# Designing an antibody Fv against an anti-sigma factor antagonist

This site on a bacterial anti-sigma factor antagonist poses a problem of mixed chemistry. Exposed leucine, valine and phenylalanine side chains lie among serines, glutamates and an arginine. A binder has to cover the greasy surface while compensating the polar groups for the water they lose.

Target sequence: MEIVTKKEKGAVVVLLNGKLDAGSSPELEKEIDKIAAEGEKHLILDLAQLSYISSAGLRVILAGSKKLKNKQGSLYVSALGSMVREVFEVSGFSSIIPIFPSSDEALKKIG

Starting design: VH: DVQLKQSGPGLVQPSQSLSITCTVSGFSLTDYQVHWVRQSPGKGLEWLGVIAGNGKTRYNAAFISRLTISKDNSKSQVFFKMNSLQANDTGIYYCGRGDLFFSIDYWGQGTSVTVSS VL: DIQMTQTTSSLSASLGDRVTISCRASQDIGKEVNWYQQKPDGTVKLLIYYASKLASGVPSRFSGSGSGTDYSLTISNLEQEDIATYFCQQSDEGLWTFGGGTKLEIK

This is the structural model for those sequences.
């Protein structure tokens, strides 16, 4: 899985390309931990290029959301494809993680 | 206290439908998932499907053509209906509470189902 | 599909023994494994979730461990009430799958 991190006005955008599963989840966890440790409060996970997510991946997103909330911030998700959106909806993540149609829409809401 | 109580007929004729009602207490169906799992002599434990707090469903692909899970939040009831039962559908059917796709933390007592020929 | 394998289908042990039940996944599941106890009367309880976390109300003589593809459930100081069948289950991929179970009997 490829991770691209971009600083924007008021948030950090993290783009994921590939699959977020048990094998790739540690890499995302480290990136989220690093961003939070640098004092960033708002993190947008851009999932436009994510083809698959497992429960291990959902757990990392949940842990990241709690970590940023403890630092008075938030984790946001954007650009869900239909398959990943269904996983978020059935799992109940759509009721606890803010979801936006695009990272641009999420940035407008934050800033 | 969290509890799931199951009802429904135990003996089913071949090609008939199975209906089980899972009545829950101690939690809201809008806050939790309800999963269905069966145990059969030939295949052991099999996950059949889930209904989420928002009413969305997901099914095991092997059962999707004949399985419907629905619920009534105000009555705290989840309904399981499976059509076209055959002898290899004989087993014990369980409902169970789930949270965020991680586990089934409370189970119903099970419904023993026999498909006679 | 992720296959969960419990190679030991049946196990006999004495009261007070330490028993370990193994479970292997066909791929890395990132500790997304649960353990269930099914009593002879058919009642099922969650014992362990996320490989090693003890479920509410479960005695501390139960523990879980493992990572990657290899997981285990340990029962220390075996008691009569521990007569049951024990199932591992992966929750990482959407089609949840269970091990074949390990039936524990007391000598």
């Amino acid at each position: 899985m490829e991770i691209v991190t971009k600083k924007e006005k008021g948030a950090v955008v993290v783009l994921l390309n590939g699959k977020l599963d048990a094998g790739s989840s540690p890499e995302l966890e480290k990136e989220i931990d690093k961003i939070a440790a640098e004092g960033e409060k708002h993190l947008i996970l851009d999932l436009a290029q994510l083809s698959y997510i497992s429960s291990a991946g959902l757990r990392v997103i949940l842990a990241g959301s709690k970590k940023l909330k403890n630092k008075q911030g938030s984790l946001y998700v954007s650009a869900l494809g239909s398959m990943v959106r269904e996983v978020f909806e059935v799992s109940g993540f759509s009721s606890i993680i803010p979801i936006f149609p695009s990272s641009d829409e999420a940035l407008k809401k934050i800033g | 206290d969290v509890q799931l109580k199951q009802s429904g007929p135990g003996l089913v004729q071949p090609s008939q439908s199975l209906s089980i009602t899972c009545t829950v207490s101690g939690f809201s169906l809008t806050d939790y998932q309800v999963h269905w799992v069966r145990q059969s002599p030939g295949k052991g434990l099999e996950w059949l499907g889930v209904i989420a707090g928002n009413g969305k469903t997901r099914y095991n692909a092997a059962f999707i053509s004949r399985l419907t899970i629905s619920k009534d939040n105000s009555k705290s009831q989840v309904f399981f209906k499976m059509n076209s039962l055959q002898a290899n559908d004989t087993g014990i059917y369980y409902c169970g509470r789930g949270d965020l796709f991680f586990s089934i933390d409370y189970w119903g007592q099970g419904t023993s189902v026999t498909v006679s020929s | 599909d992720i296959q969960m394998t419990q190679t030991t289908s049946s196990l006999s042990a004495s009261l007070g023994d330490r028993v370990t039940i193994s479970c292997r996944a066909s791929q890395d599941i990132g500790k997304e494994v649960n353990w269930y106890q099914q009593k002879p009367d058919g009642t099922v309880k969650l014992l362990i979730y996320y490989a090693s976390k003890l479920a509410s109300g479960v005695p501390s003589r139960f523990s879980g461990s493992g990572s990657g593809t290899d997981y285990s459930l340990t029962i220390s100081n075996l008691e009569q009430e521990d007569i049951a069948t024990y199932f591992c289950q992966q929750s990482d991929e959407g089609l949840w799958t269970f091990g074949g179970g390990t039936k524990l009997e007391i000598k």

Every structure and outcome here reflects a computer prediction, not a laboratory measurement. Binder residues are marked VH or VL and numbered sequentially along each chain, not by an antibody scheme. Each variant is built on the best design so far and compared with it.

## VL CDR3 and the CDR1 loops

Problem: In CDR3, the backbone of VL S91 hydrogen-bonds to target S55, while VL D92 bonds to target S54 and the backbone of S55 and A56. What happens to binding in the VL S91P, VL D92L variant?

Solution: It likely goes down sharply, and the variant is dropped. No reliable pose emerges, so the new contacts are unknown. Proline may distort the loop, and leucine's side chain cannot hydrogen-bond, but the two effects cannot be separated.

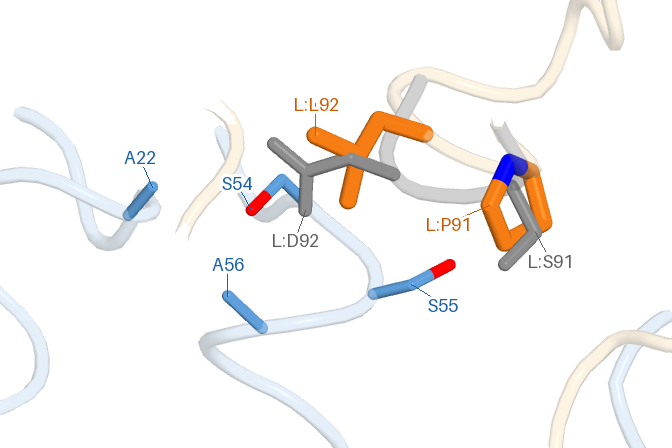
VL S91P and D92L are overlaid on the earlier pose near target A22, S54, S55 and A56, with old side chains gray, new ones orange and target residues blue. Only one of the repeated predictions is pictured each time, with dashes for its possible hydrogen bonds; the text counts only contacts that most of the models share.

Problem: VH Q33, in CDR1, hydrogen-bonds to the backbone of target V90 and S91. Would the VH Q33N variant outcompete the best design so far for the target?

Solution: No, it is predicted to lose by a wide margin. Asparagine keeps only the bond to target V90. VH F101 also leaves target V90 and S91 and switches its backbone bond from target S55 to R59. The same amide, one carbon shorter, probably lacks the necessary reach.

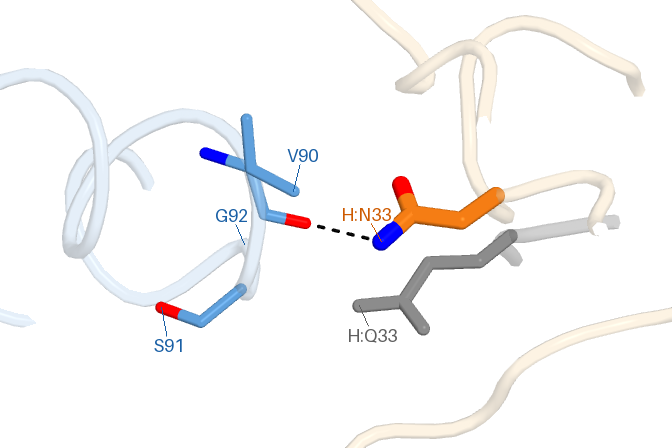
VH Q33N is shown with target V90, S91 and G92.

Problem: VL I29, in CDR1, only grazes target A22, while VL D92 bonds to target S54, S55 and A56. If VL I29W and VL D92L were made, would you expect a stronger or weaker binder?

Solution: Much weaker, by prediction. The variant cannot be placed on the target with confidence. Losing the aspartate's hydrogen bonds is a plausible cause, though the bulky tryptophan could also disturb its own loop.

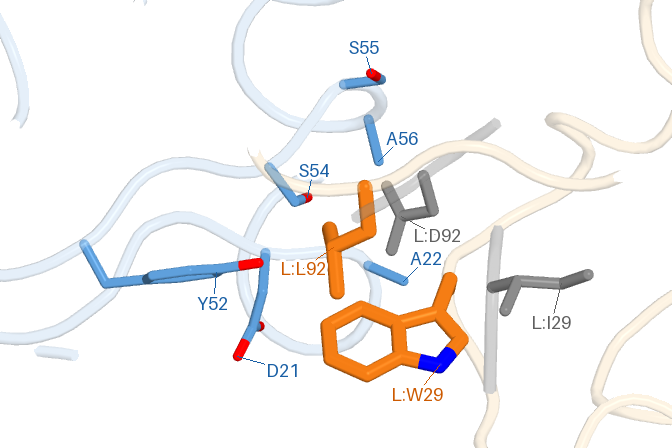
VL I29W and D92L are overlaid on the earlier pose near target A22, Y52, S54, S55 and A56.

Problem: VL D92Y replaces that same hydrogen-bonding aspartate with tyrosine. Is this variant worse at binding the target than the best design so far?

Solution: Yes, it is predicted to be far worse, so the starting design stands. This time a single substitution is enough to leave the pose unresolved. The backbone NH groups at the start of a helix, where target S55 and A56 sit, probably suit a carboxylate much better than a large ring.

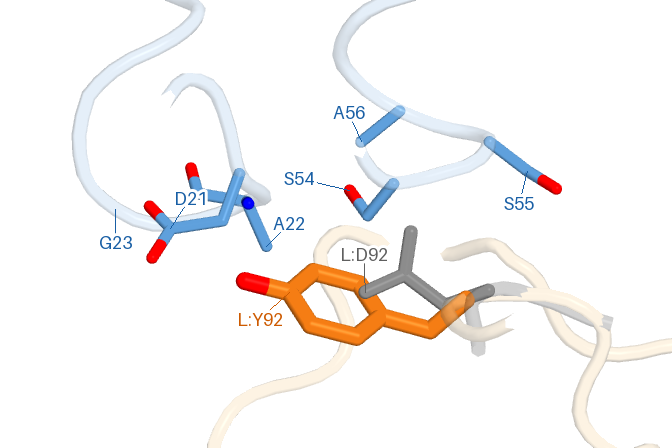
VL D92Y is overlaid on the earlier pose near target D21, A22, G23, S54, S55 and A56.

## The helices bearing target E89 and S55

Problem: VH K56, in CDR2, forms a salt bridge with target E89 and rests against V90. VL S91 bonds through its backbone to target S55. What happens to binding in the VH K56R, VL S91N variant?

Solution: It likely goes up, and both substitutions are carried forward. VH R56 lies against target E89 and V90, without a salt bridge in this model. VL N91 keeps the backbone bond, and VH F102 gains contact with target L62. Better packing may explain the gain, but neither substitution can take sole credit.

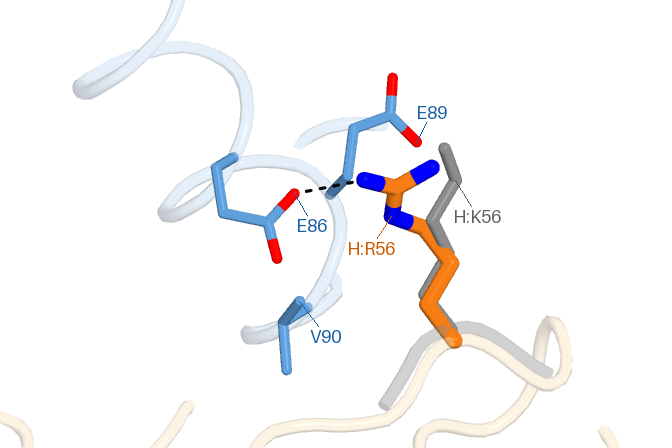
VH K56R is shown with target E86, E89 and V90.

Problem: VH Q33 bonds to the backbone of target V90 and S91, while VH R58, in CDR2, brushes target E86, V87 and V90. Would the VH Q33T, VH R58F variant outcompete the best design so far?

Solution: No, it would be expected to lose heavily. There is no dependable pose to inspect. Threonine, like asparagine, may be too short to replace glutamine, although the new phenylalanine could contribute too.

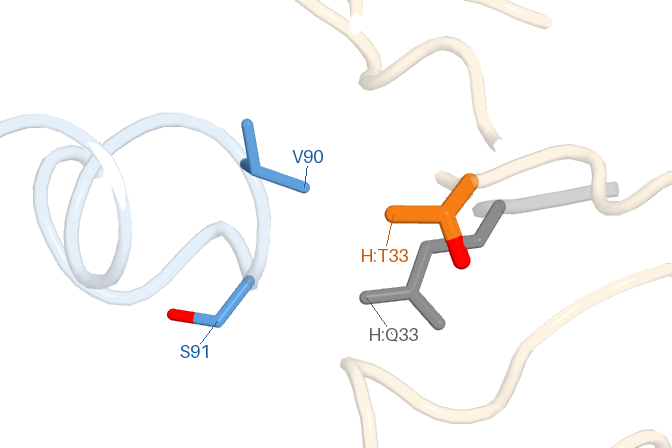
VH Q33T is shown with target V90 and S91.

Problem: VH R56 lies against target E89 and V90, and the VL N91 backbone bonds to target S55. If VH R56K and VL N91D were made, would you call the result a stronger or weaker binder?

Solution: Far weaker, according to the prediction. Lysine regains its salt bridge with target E89, and aspartate keeps the backbone bond. However, VH L100 loses a backbone bond to target S91, VH F101 leaves target V90, and VH F102 leaves target L62. Since the starting design tolerates lysine, the new negative charge is the likelier suspect, though it is not tested alone.

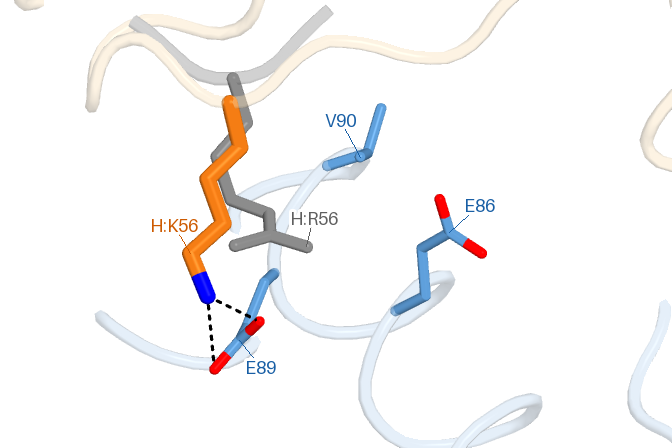
VH R56K is shown with target E86, E89 and V90.

Problem: VL D92 hydrogen-bonds to target S54, S55 and A56. Is the VL D92E variant worse at binding than the best design so far?

Solution: No, it is predicted to be better, and the substitution is kept. Glutamate still bonds to target S54 and the backbone of S55 and A56. It also nestles against target A22 and S54 and bonds to the A22 backbone. The extra carbon apparently brings a neighboring target loop within reach while preserving the carboxylate that leucine and tyrosine lack.

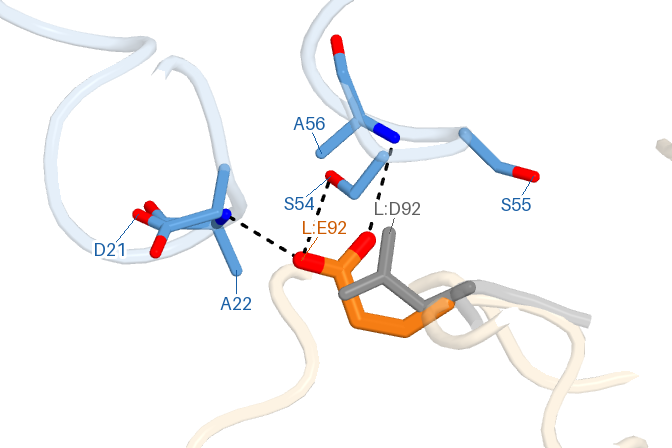
VL D92E is shown with target D21, A22, S54, S55 and A56.

## Target Y52 and the binder's CDR2 loops

Problem: VL E93 and VL G94, in CDR3, both skim target Y52. What happens to binding in the VL E93M, VL G94P variant?

Solution: It likely falls steeply. Proline settles against target Y52, while methionine hardly meets it. Across the interface, VH Q33 and VH L100 lose their bonds to target S91, and VH L100 leaves target G92. Replacing flexible glycine with rigid proline may shift the whole fit, but the substitutions are not tested separately.

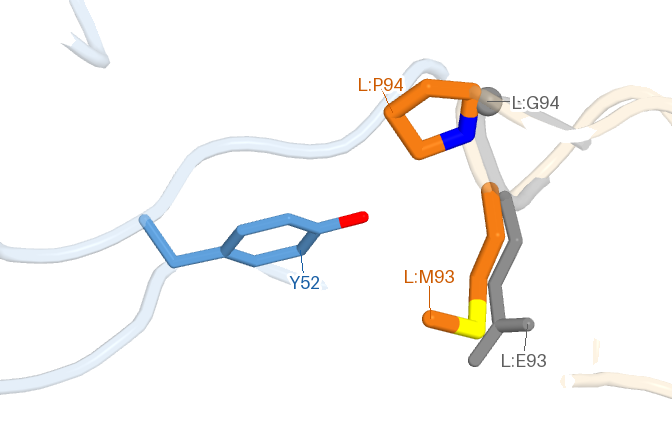
VL E93M and G94P are shown with target Y52.

Problem: VH R58 now makes only glancing contact with target V87. Would the VH R58S variant outcompete the best design so far?

Solution: Plausibly not; the predictions are evenly matched, and arginine stays. Serine just brushes target V90, and VH N54 gains hydrogen bonds to target E89 without evident net benefit. The arginine seems to contribute little.

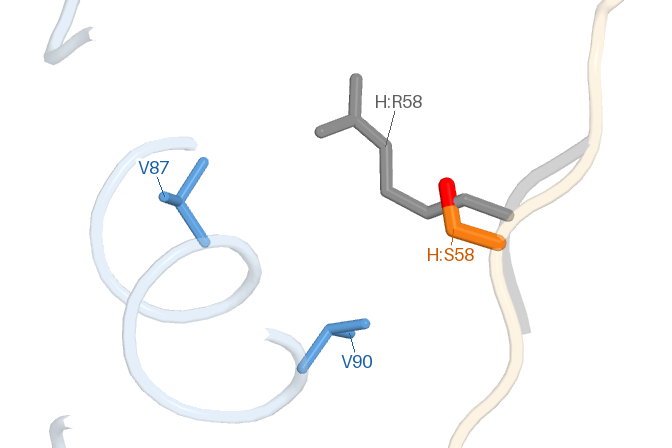
VH R58S is shown with target V87 and V90.

Problem: VL A55, in CDR2, has no consistent contact with the target. If VL A55H were made, would you expect a stronger or weaker binder?

Solution: Neither; predicted binding is comparable, and alanine stays. Histidine does not engage the target either, probably because the position is too far away.

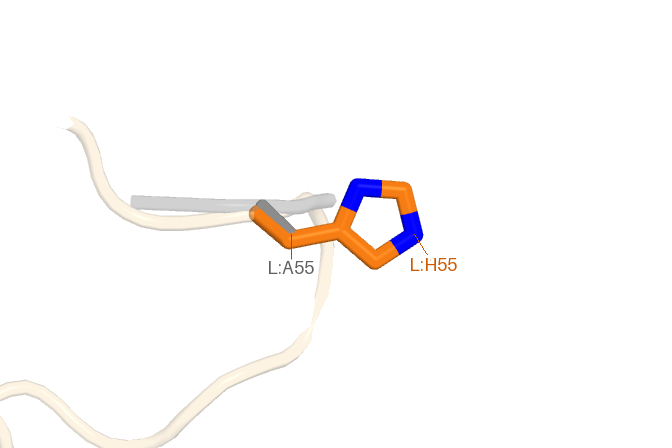
VL A55H is shown, with no target residue close enough to draw.

Problem: In the current model, VH R56 forms salt bridges with target E86 and E89 and lies against E89 and V90. VL Y50, in CDR2, rests on target R59. Is the VH R56V, VL Y50R variant worse at binding than the best design so far?

Solution: Yes, it is predicted to be worse. Valine still touches target V90 but forms no salt bridges, and VL R50 puts a positive charge beside target R59. Despite some new packing elsewhere, VH F101 loses its bond to target S55 and its contact with V90. Lost attraction and added repulsion may both matter.

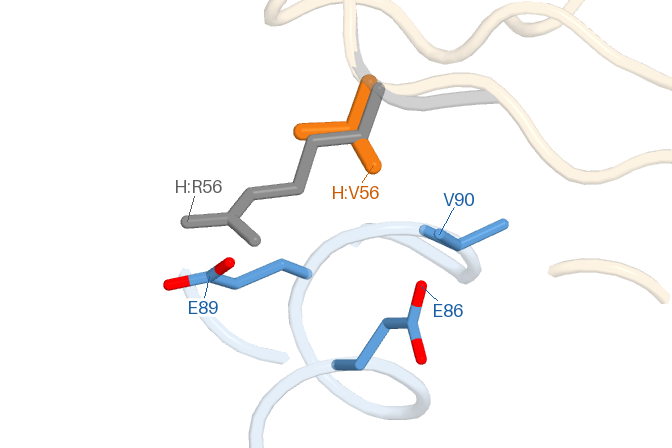
VH R56V is shown with target E86, E89 and V90.

## The CDR3 loops and their neighbors

Problem: VH N54, in CDR2, grazes target E89. VH L100, in CDR3, covers target G92, F93 and I96 and bonds backbone to backbone with target S91. What happens to binding in the VH N54S, VH L100P variant?

Solution: It likely drops a long way. Serine still grazes target E89, but proline makes no lasting contact. VH Q33 loses its bond to target S91, and VH F101 its hold on target S55 and V90. Proline lacks both leucine's reach and a backbone NH, making it the more probable cause, though it is not isolated.

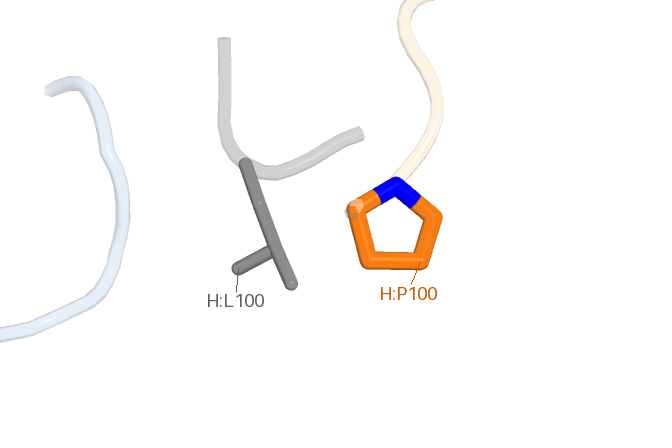
VH L100P is shown with the old binder overlaid on the new pose and no target residue close enough to draw.

Problem: VL E93 lightly touches target Y52, while VL L95, also in CDR3, has no regular target contact. Would the VL E93M, VL L95P variant outcompete the best design so far?

Solution: Yes, it is predicted to, and both substitutions are kept. Methionine now lies against target Y52, while proline stays clear of the target. VH R56 adds packing against target E86, and VH F101 moves from target V90 and S91 to L58 and R59, although VH L100 loses its backbone bond to target S91. Because VL E93M fares badly alongside G94P, its value probably depends on loop shape, which a proline here may support.

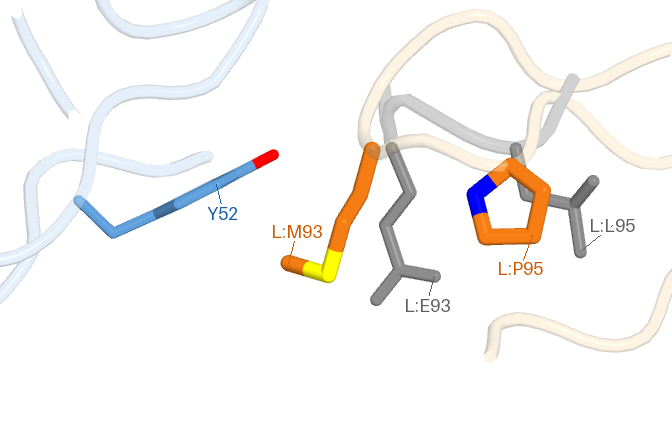
VL E93M and L95P are shown with target Y52.

Problem: VL G30, in CDR1, scarcely meets target A22. If VL G30Y were made, would you call the result a stronger or weaker binder?

Solution: Weaker, by prediction, so glycine stays. Tyrosine does sit against target A22, so the contacts do not explain the loss. The loop may need glycine's small size or flexibility.

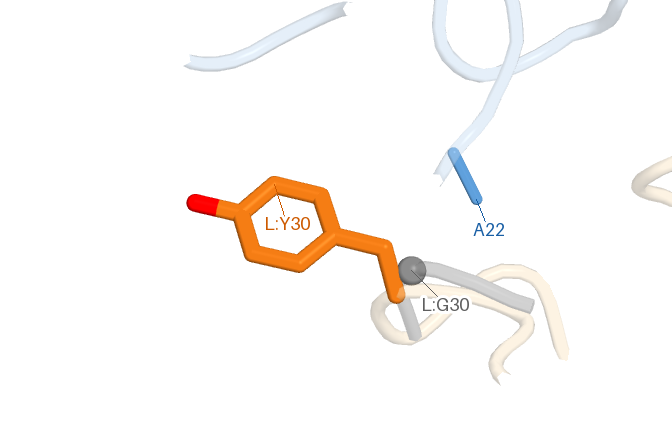
VL G30Y is shown with target A22.

## The whole interface

The best design overall carries VH K56R and VL S91N, D92E, E93M and L95P. Its interface is confidently modelled, and it is predicted to bind far better than the starting design.

Final design: VH: DVQLKQSGPGLVQPSQSLSITCTVSGFSLTDYQVHWVRQSPGKGLEWLGVIAGNGRTRYNAAFISRLTISKDNSKSQVFFKMNSLQANDTGIYYCGRGDLFFSIDYWGQGTSVTVSS VL: DIQMTQTTSSLSASLGDRVTISCRASQDIGKEVNWYQQKPDGTVKLLIYYASKLASGVPSRFSGSGSGTDYSLTISNLEQEDIATYFCQQNEMGPWTFGGGTKLEIK

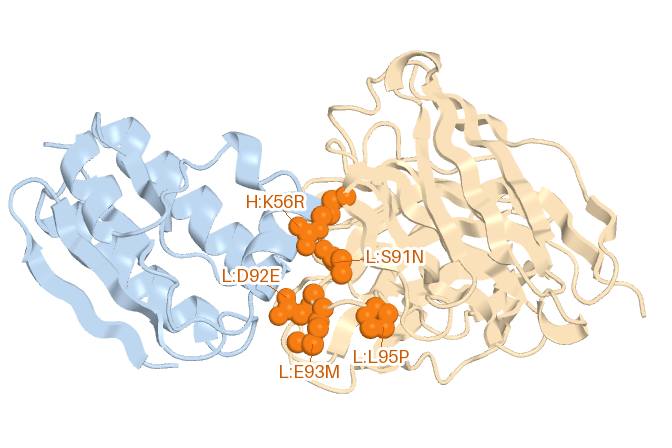
The final complex is shown with the target pale blue, the binder pale orange and the side chains that differ from the start as orange spheres.

Around target S54, S55 and A56, the predictions favor a carboxylate at VL 92, preferably glutamate, which also reaches target A22. Beside it, they favor a neutral polar residue at VL 91, and methionine at VL 93 against target Y52 when paired with proline at VL 95.

The target's hydrophobic patch is covered by large nonpolar side chains. In the final model, VH L100 meets target G92, F93 and I96, VH F101 meets target L58, L62 and F93, and VH F102 meets target V87 and V90. Around them, the favored design offers glutamine at VH 33 to the target backbone, arginine at VH 56 to target E86 and E89, and VL E32 and Y50 to target R59.

The predictions argue against shortening VH 33, removing the carboxylate at VL 92, or putting tyrosine at VL 30. Less certainly, because the evidence comes from paired substitutions, they also disfavor proline at VL 91, VL 94 or VH 100, a negative charge at VL 91, a neutral side chain at VH 56, and a positive charge facing target R59.